Scientist: The site on this SGNH hydrolase-type esterase domain-containing protein from Gammaproteobacteria sets a greasy, leucine-rich helix beside polar and charged surfaces. How does a minibinder cover the hydrocarbon without leaving nearby polar groups cut off from water and unpaired?

The target is: MLHQLVLLLMAPVLLPQGIFIRKSTPRLKEAAGPRYGIEGQGKPLRLLLIGDSAAAGVGVEHQSQALSGQLISTLCDQFRIDWQLIAKTGVTTKEVWRKLSDHPKQDYDIVIVSLGVNDVTTQLSSSEWMKLQKRLVAQLRDCFSCQQIILTKIPPMHKFPALPNPLRWYLGSKAKAFNRKLERWVSTQSDCEIITIEHQLDPDQMASDGFHPGPEIYQHWGNAVALVIRARWL

The starting binder, 73 residues long, is: QSELSREMVRFYRSKLDRAKRKGLPPALAKRAESLIEMAEKTDSPKEQFALFQMSGVIILLGLKDDDFDFDFD

The predicted pose of the binder on its target:
């Protein structure tokens, strides 16, 4: 409600800012390196990572520095990890949901999801967005038979150096509203957990585009996910 | 700029179309369309901004239902 009101009244400011940022921001590549593998020794785990540009490692040069590499390196002394990364820059929750409807059934123990930033930049309400989140989670349960679904909060967009105000405030406020609804719903789901970067994002640790994580932020993220996995599987 | 004006017009017309589908009275829809057309034609940035905002107020009346989230936090 508030965000659609603000958009209708402030579009002559917000839309030019969004268009300018989209055209002027450097387009960093997804991290190089493998998107699947088997690493480590110990308890067997099958991991699926699904997401957008952040999950794909935009902001660093190689997957070893991105979420997948940071997570696996943290867990590999306790688990034998069979993992896959399905990530693409720019994808929305709806696009992932549609893609997965054609995906063959395959067993994973854990699915880690990083989506939402590209949803916030659309005209979705928080209620509409939660409907899509519920659909995605139902599809993950059906397609992958997973026992744990780890959902990553939308990052605090009000701290993104690349965004000018009032656009920064608008997107940050919308991300907060989406996150509040996600947290509320996840608390009712025994197989779902929510992850945030527990420490305040340091703008100096972001990538050169002012949108994506640098290596230190990816490390914090991998550590947070690893903690949640250990808590359930050890 | 001309590209920005075109994007603004597309945005407001798209929202007006949605409001019409939700039952915005035809007289208000015609007024909102007229305001968008005036905003497209004016050379004054201040006038253009005001005309887009006036059209937005009318459009909002047609979008009051499930499209608005009453999250107060």
């Amino acid at each position: 409600m508030l965000h659609q009101l603000v958009l209708l009244l402030m579009a002559p400011v917000l839309l030019p800012q969004g268009i300018f940022i989209r055209k002027s921001t450097p387009r960093l590549k997804e991290a190089a390196g493998p998107r699947y593998g088997i690493e480590g020794q110990g308890k067997p785990l099958r991991l699926l990572l699904i997401g957008d540009s952040a999950a794909a490692g935009v902001g660093v040069e190689h997957q070893s520095q991105a979420l997948s590499g940071q997570l696996i390196s943290t867990l590999c002394d306790q688990f034998r990890i069979d993992w896959q990364l399905i990530a693409k820059t720019g994808v929305t929750t709806k696009e992932v949901w549609r893609k997965l409807s054609d995906h063959p059934k395959q067993d994973y123990d854990i699915v880690i999801v990083s989506l939402g930033v590209n949803d916030v930049t659309t005209q979705l309400s928080s209620s509409e967005w939660m409907k899509l989140q519920k659909r995605l989670v139902a599809q993950l349960r059906d397609c992958f038979s997973c026992q744990q679904i780890i959902l990553t909060k939308i990052p605090p967009m009000h701290k993104f150096p690349a965004l000018p105000n009032p656009l920064r405030w608008y997107l940050g406020s919308k991300a907060k509203a989406f996150n509040r609804k996600l947290e509320r719903w996840v608390s009712t789901q025994s197989d779902c957990e929510i992850i945030t970067i527990e420490h305040q994002l340091d703008p100096d640790q972001m990538a050169s585009d002012g949108f994506h994580p640098g290596p230190e932020i990816y490390q914090h993220w991998g550590n947070a996910v690893a903690l949640v996995i250990r808590a359930r599987w050890l | 700029q001309s590209e920005l004006s075109r994007e603004m017009v597309r945005f407001y017309r798209s929202k007006l179309d949605r409001a019409k589908r939700k039952g915005l009275p035809p007289a208000l829809a015609k007024r909102a369309e007229s305001l968008i057309e005036m905003a497209e034609k004016t050379d004054s940035p201040k006038e253009q901004f005001a005309l887009f905002q006036m059209s937005g107020v009318i459009i909002l009346l047609g979008l009051k239902d499930d499209d608005f989230d009453f999250d107060f936090d």

Colleague: We can follow it swap by swap, comparing each candidate with the parent, meaning the best design so far. Structures and outcomes alike are computed predictions, not measurements.

Scientist: Take K15A/L63F, in the binder's first and third helices. What do the original residues touch?

Colleague: That is unknown, because the starting binder cannot be placed reliably on the target. This candidate scores about level with it, so neither swap is kept. A15 only grazes target L8 and Q123, and F63 grazes target Q4, perhaps too little contact to matter.

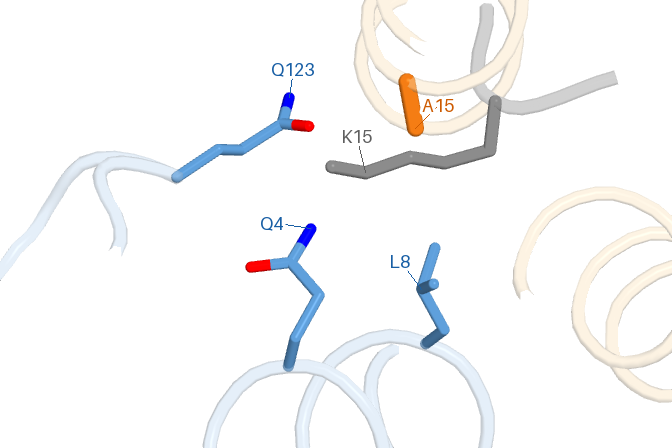
K15A is shown near target Q4, L8 and Q123, with the old side chain gray, the new one orange and target residues blue. The close-ups each come from a single predicted structure, whose polar contacts are dashed; a bond that most other predictions lack is treated as absent in the text.

Scientist: From that same unplaced start, what about K15N/Q53P, again in helices 1 and 3?

Colleague: The pair is favored by the calculation and becomes the parent. N15 rests against target L8 and hydrogen-bonds to Q123, while P53 meets target L9 and P12. An amide plausibly suits the polar edge and a proline ring the greasy surface, but their contributions cannot be separated.

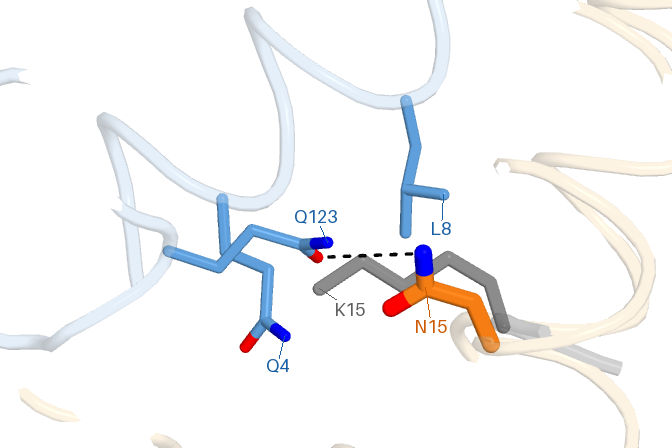
K15N is shown with target Q4, L8 and Q123.

Scientist: G56, in helix 3, just brushes target L8, and D71, in the binder's tail, has no stable partner. How does G56M/D71W fare?

Colleague: It brings a large predicted loss and is dropped. The binder no longer has a dependable placement, so contacts cannot explain the result. Either bulky replacement might disrupt the fit.

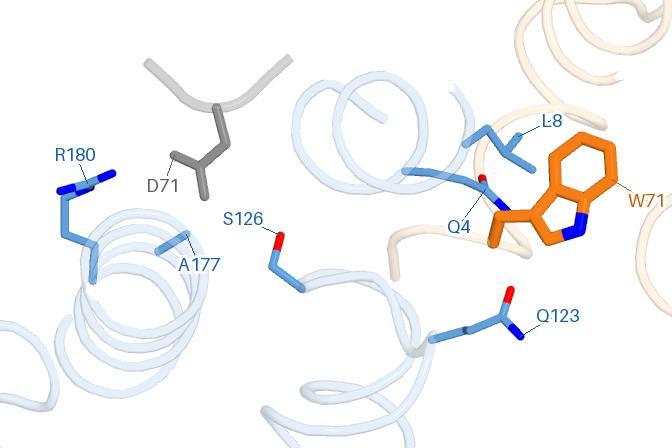
D71W is shown with the variant laid onto the earlier design's pose, alongside target Q4, L8, Q123, S126, A177 and R180.

Scientist: In helix 3, L60 lies against target L5 and L8, while L63 skims target M1, Q4 and L8. What does L60A/L63F do?

Colleague: It is expected to enhance affinity, and both swaps carry forward. A60 only lightly touches those leucines, but F63 settles against target Q4 and L8. Binder N15 gains a hydrogen bond to target Q4, binder R18 gains one to Q123, and binder F70 meets target L2. Trimming one side chain may let the neighboring ring seat itself, though neither swap is tested alone.

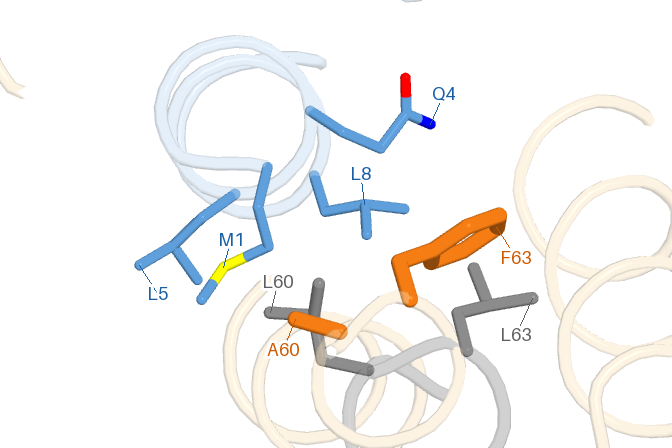
L60A/L63F is shown with target M1, Q4, L5 and L8.

Scientist: Binder I59, on the same helix, also leans on target L8. And with I59F?

Colleague: That scores below the parent, so isoleucine stays. F59 still reaches L8, but binder F63 loses target Q4 and binder F70 loses target L2. Another ring here probably crowds the interface and shifts other contacts.

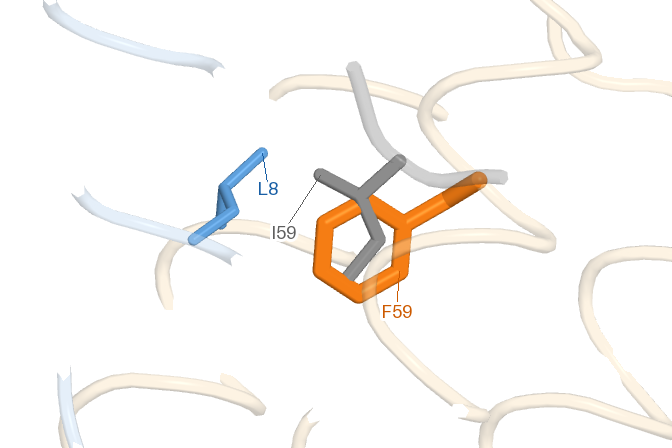
I59F is shown beside target L8.

Scientist: In the tail, F72 nestles among target L2, H3, V6, W169 and S173. What follows from F72W?

Colleague: The prediction is essentially unchanged, and the parent stands. W72 finds no lasting contact, and binder F49 loses target V13. Since all that packing disappears at little apparent cost, this end of the tail may contribute less than its contacts suggest.

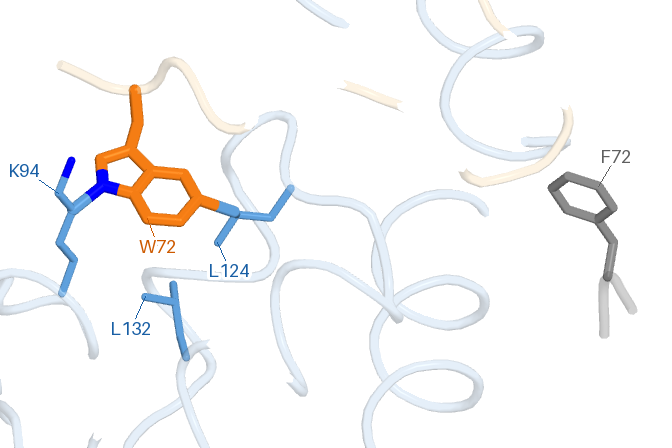
F72W is shown with the old binder laid onto the new pose, alongside target K94, L124 and L132.

Scientist: Binder L4, early in helix 1, sits against target P16. How is L4W judged?

Colleague: It is expected to be a stronger binder and becomes the parent. W4 lies against target P12 and hydrogen-bonds to its backbone. The indole likely helps by offering both a flat face and an NH donor, which leucine lacks. Binder K22 also gains a salt bridge to target E128, although binder E7, M8 and F49 lose contact with target I19, P16 and V13, respectively.

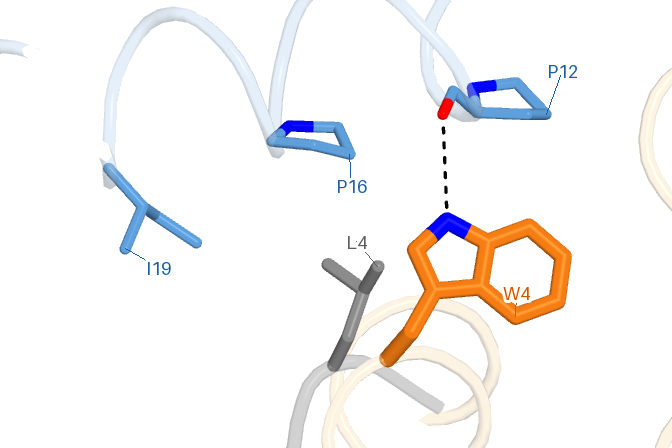
L4W is shown with target P12, P16 and I19.

Scientist: Binder N15 now hydrogen-bonds to target Q4 and Q123 while touching L8. What if N15Q lengthens it?

Colleague: The calculation disfavors that, and N15 remains. Glutamine keeps the same partners, so the local contacts do not explain the result, though binder F68 loses target M1. The extra methylene may cost flexibility on binding or nudge the binder out of position.

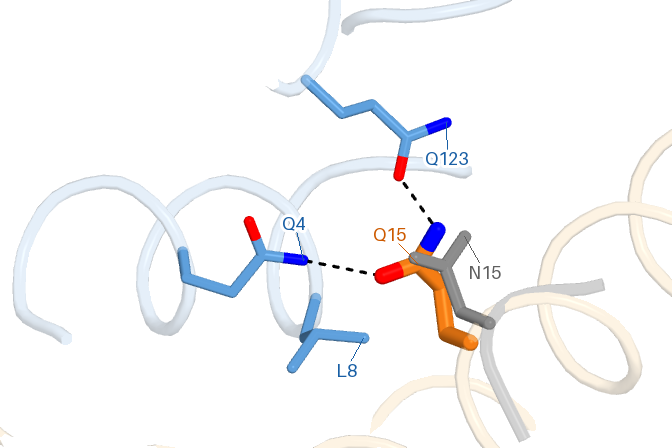
N15Q is shown with target Q4, L8 and Q123.

Scientist: The tail's D69 makes only glancing contact with target H3, A177 and R180. What about D69L?

Colleague: A predicted loss, so it is discarded. L69 merely brushes target M1, L2 and H3. Binder D66 gains a hydrogen bond to target S127, while binder F72 loses W169. Leucine probably buries too little surface to make up for removing a negative charge near the target's arginine.

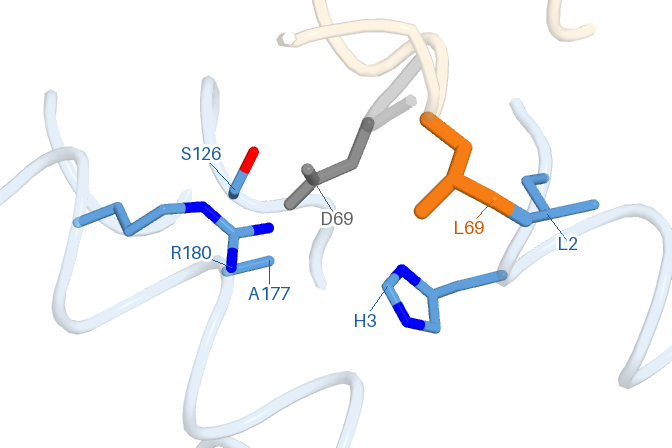
D69L is shown with target L2, H3, S126, A177 and R180.

Scientist: Back at binder N15, between target Q4, Q123 and L8, N15D keeps the size and adds a charge. What happens?

Colleague: It is expected to reduce affinity and is not kept. D15 retains those contacts, and binder W4 picks up target P16, but binder R18 loses its hydrogen bond to Q123 and binder F68 leaves M1. A carboxylate may be costly to pull from water beside a leucine, and it could divert R18.

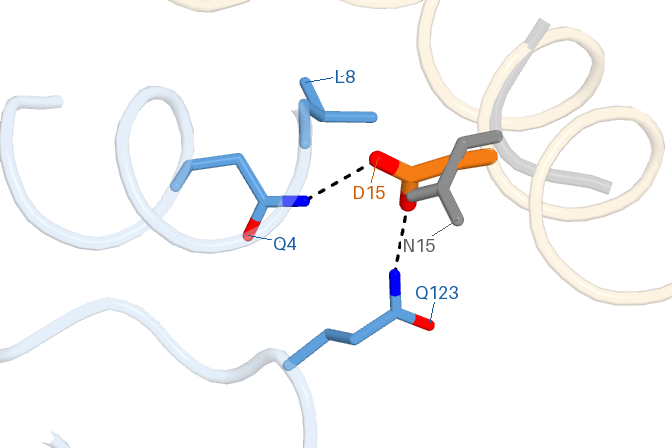
N15D is shown beside target Q4, L8 and Q123.

Scientist: N15M/F72L replaces that same hydrogen-bonding amide, along with the tail ring lying on target L2, H3, W169 and S173. Where does it land?

Colleague: It scores far below the parent, which stays. M15 touches target L8 and Q123 without hydrogen bonds, and L72 scarcely reaches W169. Binder R18 shifts to the backbone of target Q123 and pairs with E128, while binder A60 and F63 lose target L5 and Q4. Losing the amide is a plausible cause, but F72L may share the responsibility.

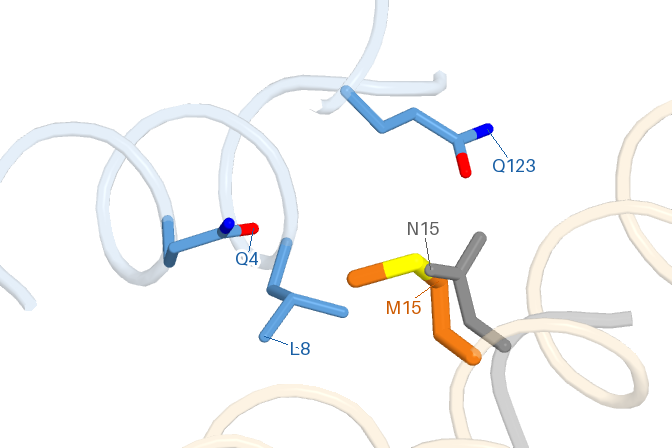
N15M is shown with target Q4, L8 and Q123.

Scientist: In this parent, the tail's D71 rests against target R180 in a salt bridge. How does D71E compare?

Colleague: The two score about alike, and D71 is retained. E71 keeps that interaction and adds a salt bridge to target R184. Exposed ion pairs on a flexible tail compete with water, which may be why the addition counts for little. Binder F68 and F72 also lose target M1 and W169.

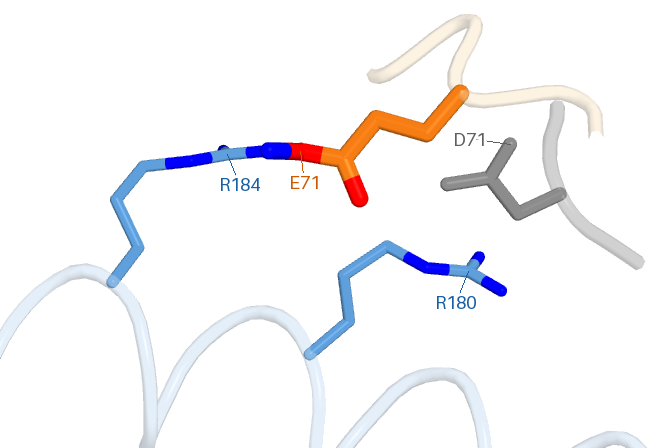
D71E is shown with the old binder laid onto the new pose, near target R180 and R184.

Scientist: Binder F63 presses on target Q4 and L8, and the tail's D67 shares a backbone-to-backbone hydrogen bond with target M1. What does F63N/D67S give?

Colleague: It is expected to be a weaker binder, so both are left behind. N63 only skims target M1, Q4 and L8, and S67 skims M1 and S125. Binder K22 loses its salt bridge to E128 and binder A60 loses L5, though W4 gains target P16. The missing ring may leave the target helix poorly covered, but its effect is not isolated.

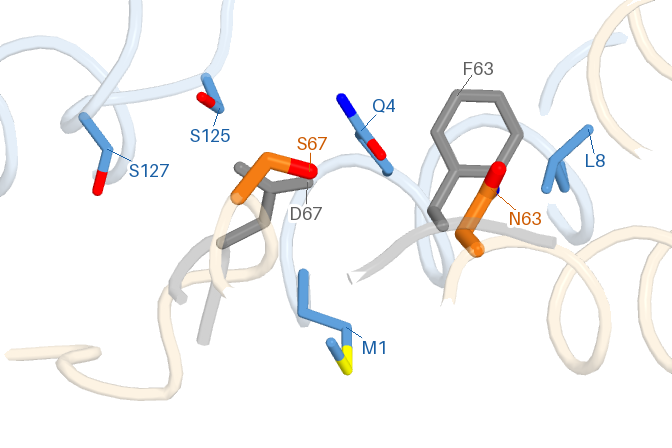
F63N/D67S is shown with target M1, Q4, L8, S125 and S127.

Scientist: On helix 1, E3 is just within reach of target K23, and F11 fits among target L7, L8, A11 and L15. What about E3K/F11Y?

Colleague: That pair is strongly disfavored by the calculation and is dropped. K3 puts a positive charge near target K23. Y11 keeps the ring's contacts and extends to target Q123, while binder N15 loses its hydrogen bond to Q4 and binder D66 gains contact with M1. Charge repulsion, a hydroxyl intruding on the polar network, or both could be responsible.

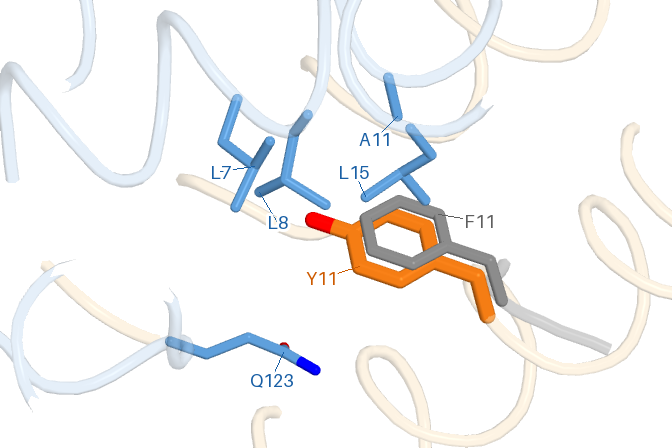
F11Y is shown with target L7, L8, A11, L15 and Q123.

Scientist: Binder A60 contacts target L5, and binder F72 still lies on L2, H3, W169 and S173. How does A60R/F72L do?

Colleague: The predicted loss is large, and the parent is unchanged. R60 lies across target L5 and L8, while L72 has no consistent partner. Binder W4 gains target P16, but binder N15, K22 and F68 lose their links to target Q4, E128 and M1. A long, charged side chain probably suits those leucines poorly, although F72L again prevents a clean attribution.

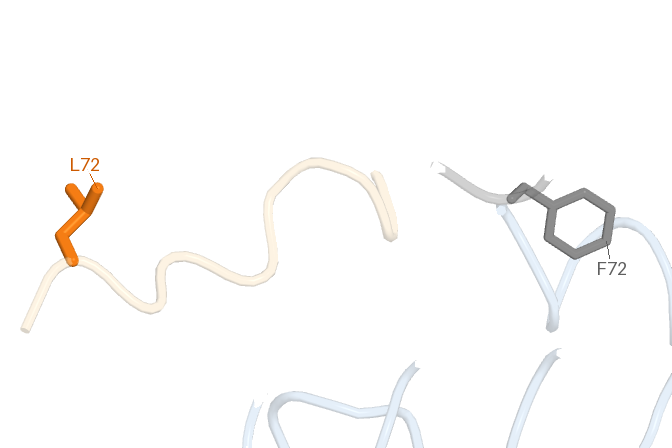
F72L is shown with the old binder laid onto the new pose and no target residue close enough to draw.

Scientist: Binder E7, in helix 1, has no persistent contact in this parent. What comes of E7I?

Colleague: A predicted gain, making this candidate the parent. I7 meets target I19, likely extending the nonpolar seam where glutamate offers little. Binder V57 and D66 gain contact with target L9 and M1, and binder D69 hydrogen-bonds to S126, while D71 gives up its salt bridge to target R180.

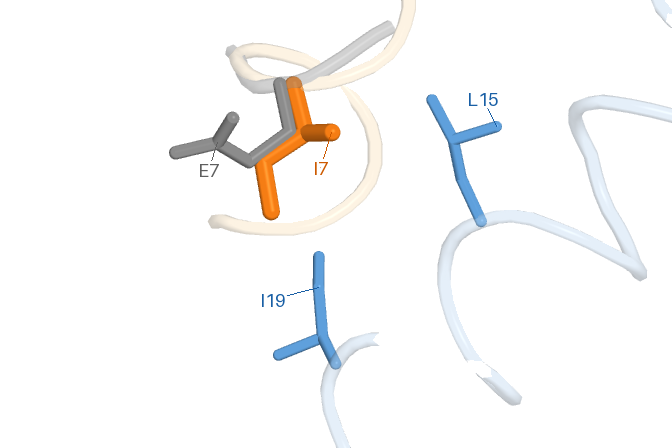
E7I is shown with target L15 and I19.

Scientist: Binder K64, in the loop after helix 3, lightly touches target M1. And K64L?

Colleague: It makes no appreciable predicted difference, so lysine stays. L64 sits more fully against M1 and binder D71 touches target R180, but binder K22 loses its salt bridge to E128. These changes may offset one another.

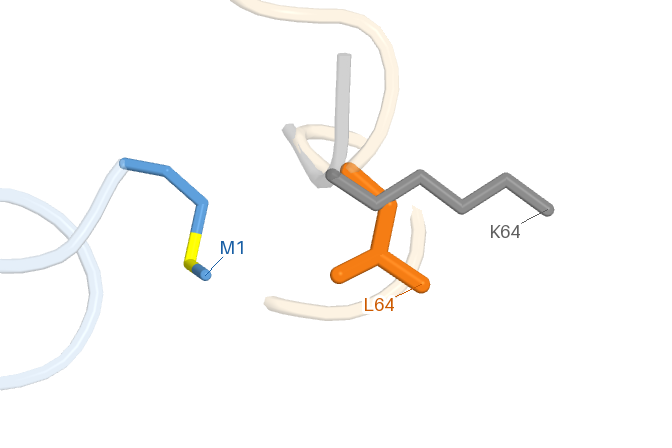
K64L is shown beside target M1.

Scientist: Which design comes out best overall?

Colleague: The one carrying L4W/E7I/K15N/Q53P/L60A/L63F. It scores far above the start and has a confidently predicted interface.

Its sequence is: QSEWSRIMVRFYRSNLDRAKRKGLPPALAKRAESLIEMAEKTDSPKEQFALFPMSGVIIALGFKDDDFDFDFD

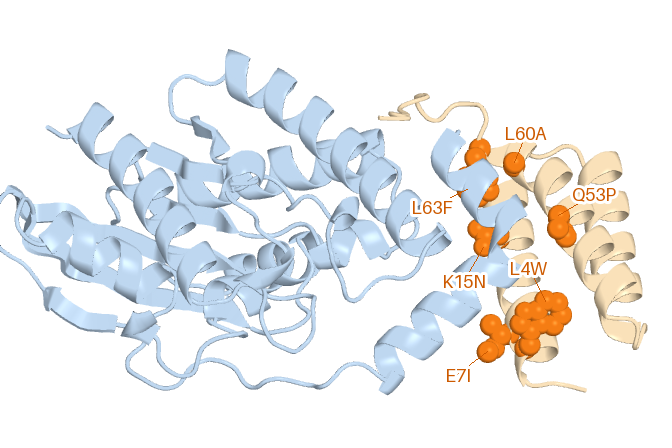
The final complex is shown with the target pale blue, the binder pale orange and side chains that differ from the start as orange spheres.

Scientist: So what does this target want from a binder?

Colleague: The predictions favor a closely fitted nonpolar cover for its leucine-rich helix. From binder helix 1, that means tryptophan at 4 against target P12, isoleucine at 7 against I19, and M8, F11 and Y12 around target A11. From helix 3, it means F49 on target P12, P53 and V57 on L9, and a branched I59, small A60 and aromatic F63 over target L5 and L8. The choices at 53, 60 and 63 are supported only by paired swaps.

At the polar edge, they favor a short, neutral amide at binder position 15, bridging target Q4 and Q123, with binder R18 and K22 reaching Q123 and E128. In the tail, aspartate at 69 is preferred to leucine near target R180, while an added salt bridge at 71 or closer packing at 64 brings no predicted benefit.

They argue against a ring at binder position 59 and against lengthening or charging the amide at 15. Less certainly, because the swaps come in pairs, they also disfavor bulk at 56 and 71, arginine at 60, a small polar residue at 63, tyrosine at 11, leucine at 72 and a positive charge facing target K23.